The target is bacterial thioredoxin.

Target sequence: MTTRDLTAAQFNETIQSSDMVLVDYWASWCGPCRAFAPTFAESSEKHPDVVHAKVDTEAERELAAAAQIRSIPTIMAFKNGKLLFNQAGALPPAALESLVQQLKAYEVEAGEATTQNGRAQQA

Starting minibinder sequence: SKEKIKLFIKMYKQFLKDREQFIKEYKEHMREAKERGEIDDDDEDYDYQQPDDPKSYLLFLLKILILELNQ

In silico complex, binder last:
Amino acid sequence: MTTRDLTAAQFNETIQSSDMVLVDYWASWCGPCRAFAPTFAESSEKHPDVVHAKVDTEAERELAAAAQIRSIPTIMAFKNGKLLFNQAGALPPAALESLVQQLKAYEVEAGEATTQNGRAQQA
Amino acid sequence: SKEKIKLFIKMYKQFLKDREQFIKEYKEHMREAKERGEIDDDDEDYDYQQPDDPKSYLLFLLKILILELNQ
């Protein structure tokens, strides 16, 4: 199992220091959360280059409130610290795989990187 | 295609079923927590009472299925 449990203390650092992060918000009493867990774990084994993080909303109530989680499971995806996907509901394996592929293909465009104005011609 | 539509309907039905299960389990969890004294009747910090609108999941599924299967 290569999923990672995150606390509120670890959350921001993990998002900011990792290229790609998926977050599964769950609780032990939630049947659909338990049913989704194997799918998320299998994805973590197929995609070790994507951090697969789990947040226990019973243990991390303040983090869940700050993230505005209103139902579980909820899946978020981040790339380079940017939230790109936020959806309540479990994902079937094909949909989760599609999300991972879209996340890998998404470029934080060079246009965003060009905000630093490298060698712009002086006028 | 008809296969893509059948998959979409199956996934959306499963989502609605899971959403109903979540609502029931949340209410049971809250009732049990009150019986154990872990929360009381005026504990307002713990509120999953209004889950998200299922319409957002429907739109997400349409986007995913159209992108993956319709080319």

All structures and effects on binding described here are computed rather than measured.

The first mutation, H29V in helix 1 of the binder, is predicted to be harmful. His29 rests against the target's Trp29 and hydrogen-bonds to its Glu58. A valine side chain is shorter and cannot form that bond, which may explain the result, although the mutant cannot be placed reliably on the target. The starting sequence remains the working design.

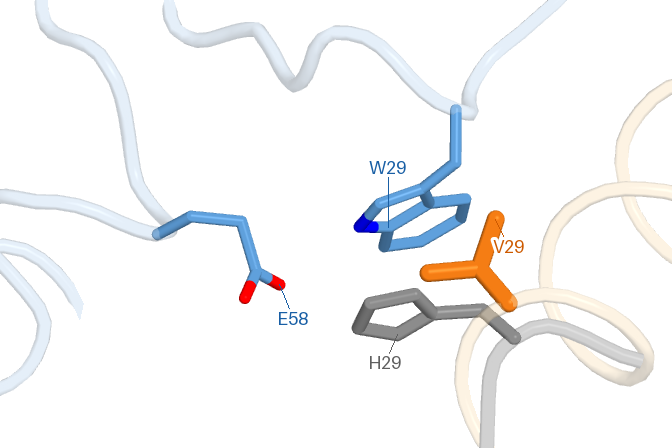
H29V overlaid on the earlier pose, with the old side chain in gray, the new one in orange and the target's Trp29 and Glu58 in blue. These views use one predicted model apiece and draw its polar contacts as dashes; the discussion ignores those that don't recur across predictions.

E25D, also in helix 1, outperforms the working design in silico and is carried forward. Like the glutamate, Asp25 contacts the target's Cys30 and hydrogen-bonds to the backbone of its Gly31, but it also meets Trp29. Elsewhere, binder Tyr48 gains contact with target Ile69. The shorter side chain plausibly allows a closer fit while preserving the polar interaction.

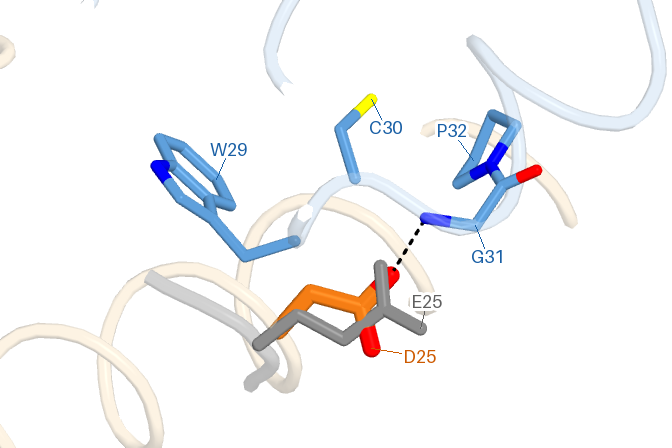
E25D beside the target's Trp29, Cys30, Gly31 and Pro32.

In helix 2, S56A is predicted to be harmless. Serine and alanine both only graze the target's Gln87, so the hydroxyl appears to contribute little here. Binder Ile64 and Glu68 pick up contacts with target Ser98 without any net benefit, and Ser56 stays.

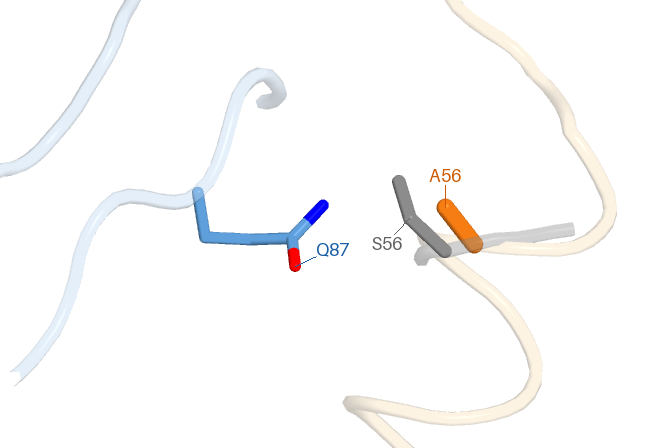
S56A next to the target's Gln87.

Together, Q49Y in the binder's loop and E68M in helix 2 are predicted to be advantageous, and both join the working design. Whereas Gln49 only brushes the target's Arg70, Tyr49 lies against Trp29 and the stretch from Ile69 to Ile72 and hydrogen-bonds to Thr57. The backbone of binder Gln50 also forms hydrogen bonds with target Arg70. Binder Tyr48 trades the target's Trp29 and Thr57 for Arg61, and binder Asp25 loses touch with Cys30. Neither residue at position 68 engages the target consistently, so an aromatic ring fitting between target loops is the likelier explanation, though the pairing leaves this unproven.

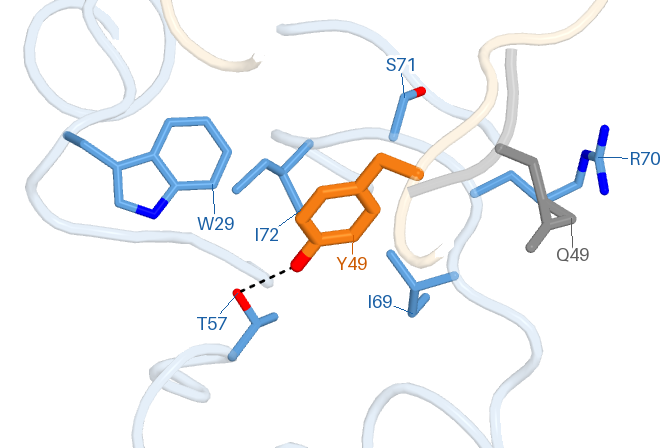
Q49Y among the target's Trp29, Thr57 and Ile69 to Ile72.

The mutant combining Y48K in the loop with Y57V in helix 2 underperforms in silico and is set aside. Tyr48 contacts the target's Arg61 and Tyr57 its Gln87, whereas neither replacement holds a lasting contact. The binder also shifts, and its Phe60 parts from target Phe85. Lost aromatic surface is a reasonable explanation, but the cost cannot be divided between the two mutations.

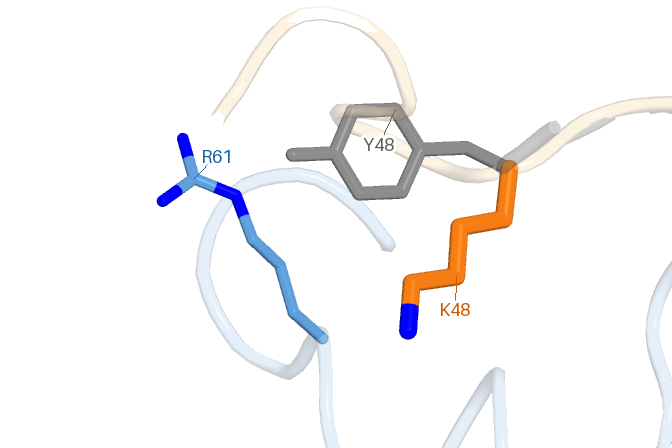
Y48K with the target's Arg61.

The loop mutation Y49F is predicted to be tolerated. Phenylalanine keeps the same target neighbors as tyrosine, touching Thr57 instead of hydrogen-bonding to it. This suggests that the ring matters more than its hydroxyl. With nothing gained, the working design retains Tyr49.

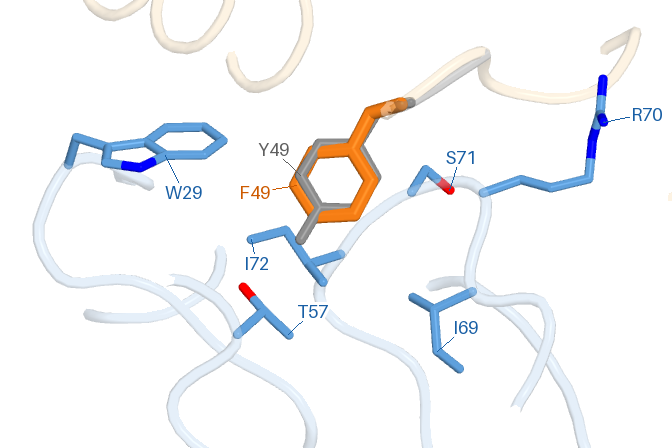
Y49F among the target's Trp29, Thr57 and Ile69 to Ile72.

Replacing both of these loop tyrosines, through Y48R and Y49I, is predicted to be damaging. Arg48 gives up the target's Arg61 for marginal contact with Ile69 and Arg70, while Ile49 reaches only Arg70 and Ser71. Target Arg70 also loses a hydrogen bond to the backbone of binder Gln50 and a salt bridge to binder Asp52, which now touches Ala88. Isoleucine may cover this surface less well than a ring, and arginine may be repelled by the target's arginines, but neither effect is isolated. Both tyrosines stay.

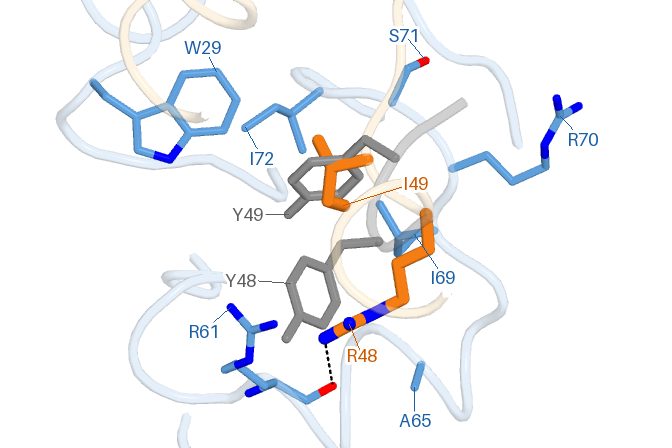
Y48R and Y49I with target residues including Trp29, Arg61, Ile69, Arg70 and Ser71.

On its own, Y48D performs about as well as the working design in silico and is not adopted. Asp48 loses the tyrosine's contact with target Arg61, and binder Tyr49 disengages from Trp29, Thr57 and Ile69. New interactions may compensate, as binder Asp25, Ser56 and Tyr57 engage the target's Cys30, Gln87 and Gly89, respectively. A ring at position 48 therefore seems dispensable.

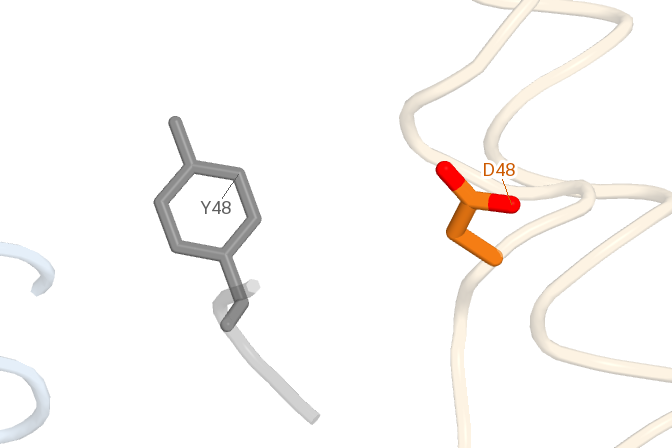
Y48D with the earlier binder overlaid on the new pose and no target residue near enough to be drawn.

Q21I, in helix 1, is predicted to be harmless. Glutamine and isoleucine both lie against the target's Pro32, whose ring is probably served equally well by the aliphatic part of either. The working design keeps Gln21.

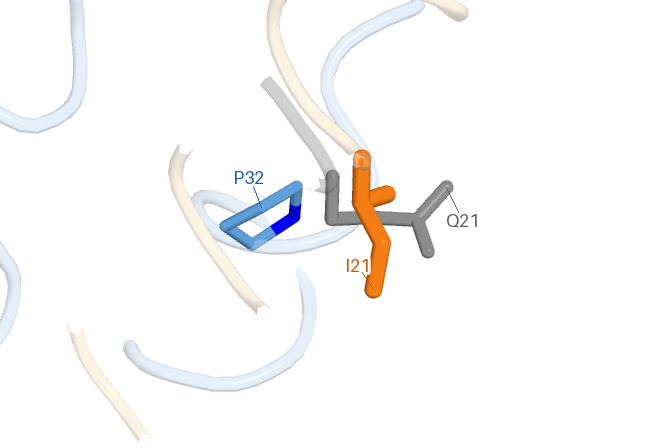
Q21I beside the target's Pro32.

Near the end of helix 2, L67Y is predicted to be helpful and is carried forward. Leu67 has no persistent partner on the target, but the longer tyrosine reaches Gln102. Binder Ile64 also meets target Ser98, Tyr57 meets Gly89, and Gln50 adds a hydrogen bond to Arg70. The ring may help seat this end of the binder against the target's helix.

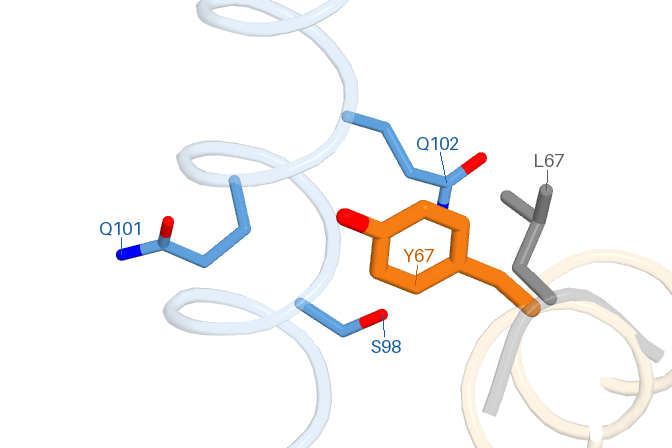
L67Y near the target's Ser98, Gln101 and Gln102, with the earlier binder overlaid on the new pose.

The neighboring reversion, M68E, is predicted to be tolerated. Met68 by now touches the target's Ala94, a contact that glutamate does not keep, and a hydrogen bond between binder Gln50 and target Arg70 also disappears. Met68 is retained, but its apparently small contribution supports Q49Y as the main source of the earlier paired gain.

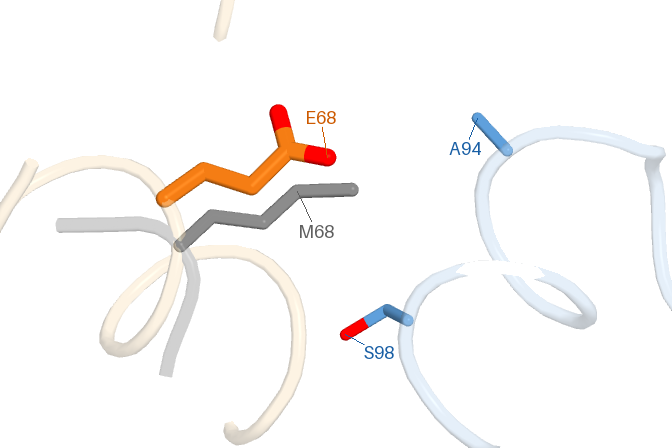
M68E near the target's Ala94 and Ser98.

A mutant carrying F15K and D25Y, both in helix 1, underperforms by a wide margin in silico and is dropped. In the working design, Phe15 lies against the target's Gly89, while Asp25 contacts its Trp29 and hydrogen-bonds to the Gly31 backbone. The mutant yields no dependable model of the complex, so any explanation is tentative. Lysine may bring charge into a nonpolar contact, tyrosine may be too bulky for a site that suits aspartate, or both may apply.

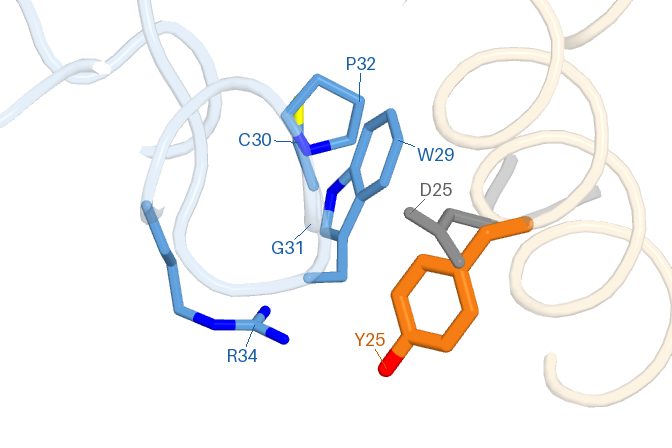
D25Y overlaid on the earlier pose, near the target's Trp29 to Pro32 and Arg34.

Introduced into the current working design, H29V is predicted to be severely damaging. Here binder His29 contacts target Trp29 without bonding to Glu58, and the valine mutant's placement is again uncertain. The contact common to both backgrounds is with the tryptophan, which suggests that a small branched side chain is a poor substitute for the flat imidazole there. His29 stays.

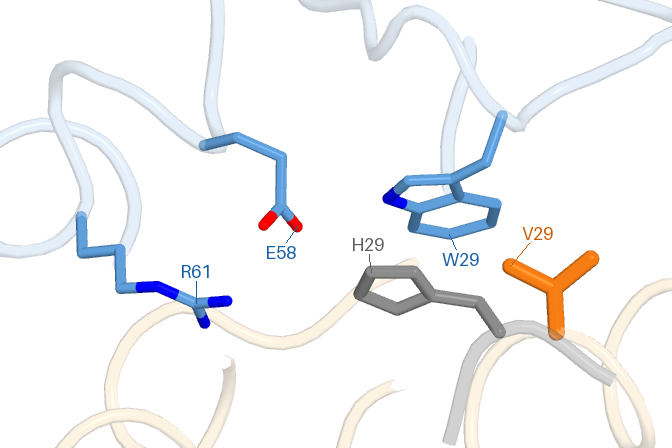
H29V overlaid on the earlier pose, with the target's Trp29, Glu58 and Arg61.

In the loop, D52P outperforms the working design in silico and is adopted. Asp52 forms a salt bridge with the target's Arg70, whereas Pro52 sits against its Ala88 and Gly89. The backbone of binder Gln50 gains a hydrogen bond to target Ser71, although binder Phe15, Phe22 and Tyr49 lose contact with Gly89, Ser71 and Ile72, respectively. Proline offers a compact nonpolar surface to these small target residues and may stiffen the loop, which could outweigh the losses.

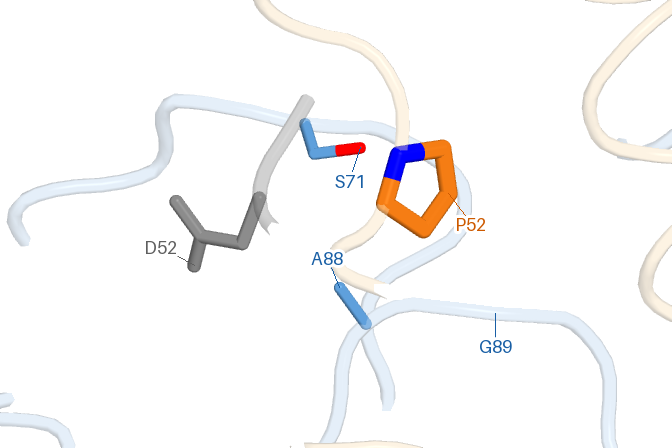
D52P near the target's Ser71, Ala88 and Gly89, with the earlier binder overlaid on the new pose.

F22Y, in helix 1, is predicted to be harmful, so Phe22 remains. Both rings lie against the target's Trp29 and Ile72, and the contacts do not explain the difference. One possibility is the cost of burying a hydroxyl without a hydrogen-bonding partner.

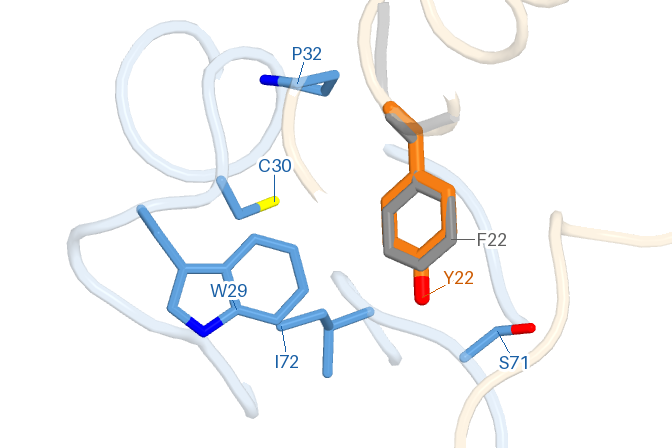
F22Y with the target's Trp29, Cys30, Pro32, Ser71 and Ile72.

The helix 2 mutant Y67I underperforms greatly in silico and is not kept. Tyr67 now spans the target's Gln101 and Gln102, while isoleucine scarcely reaches Gln102. Further away, binder Gln50 and Ser56 lose their hydrogen bonds to target Ser71 and Gln87, and Tyr57 leaves Gly89. As with the original leucine, an aliphatic side chain seems to lack the reach or flat surface that suits this site.

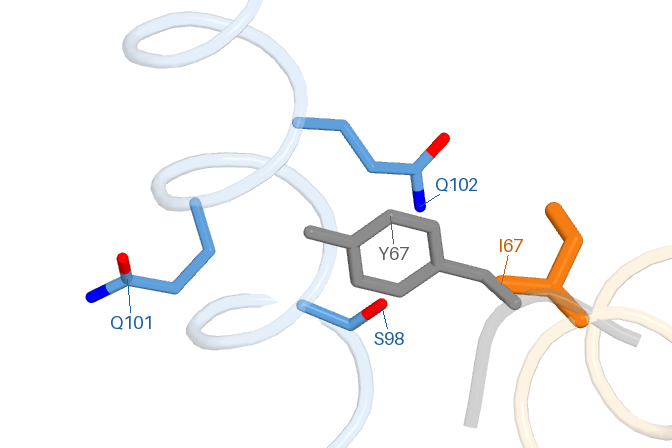
Y67I beside the target's Ser98, Gln101 and Gln102.

Pairing D18E in helix 1 with F60K in helix 2 is predicted to be highly damaging, and neither mutation is retained. Residue 18 contacts the target's Pro32 as either acid. Phe60, however, nestles among the target's Phe85, Gln87, Leu91 and Ala95, whereas Lys60 only skims Gln87. The same distant interactions are lost as with Y67I, although binder Leu7 and Tyr49 gain contact with target Ala94 and Ile72. Placing a charge at a largely hydrophobic patch is the more probable cause, but a contribution from D18E cannot be excluded.

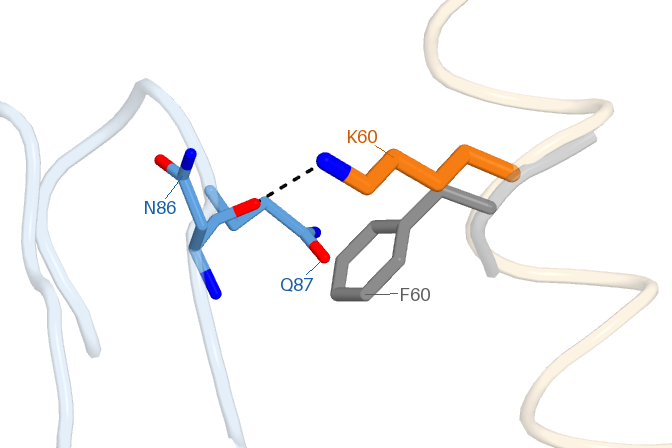
F60K near the target's Asn86 and Gln87, with the earlier binder overlaid on the new pose.

The best design of the series carries E25D, Q49Y, D52P, L67Y and E68M. It far outperforms the starting sequence in silico, and its interface is modelled with confidence.

Final sequence: SKEKIKLFIKMYKQFLKDREQFIKDYKEHMREAKERGEIDDDDEDYDYYQPPDPKSYLLFLLKILIYMLNQ

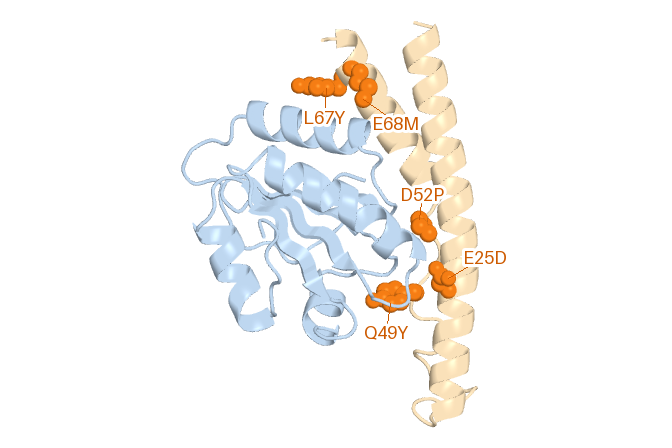
The final complex, with the target in pale blue, the binder in pale orange and the side chains that differ from the start as orange spheres.

The predictions favor a binder that surrounds thioredoxin's Trp29 with rings: phenylalanine at binder position 22, histidine at 29, and tyrosine or phenylalanine at 49, alongside Tyr26, which is not varied here. At position 25 they favor a short acid that hydrogen-bonds to the target's Gly31 backbone. In the preferred loop, the backbone of Gln50 bonds to target Arg70 and Ser71, and a proline at 52 faces Ala88 and Gly89. Along helix 2, the favored residues are a tyrosine at 67 reaching the target's Gln101 and Gln102 and, on the evidence of paired mutations, aromatics at 57 and 60 covering the target surface from Phe85 to Leu91.

Binder positions 21, 48, 56 and 68 each accept a substitution with little predicted effect. The predictions argue against valine at 29, tyrosine at 22, and leucine or isoleucine at 67. Less certainly, because each appears only in a pair, they also argue against lysine at 15 or 60, tyrosine at 25, and branched aliphatic residues at 49 or 57.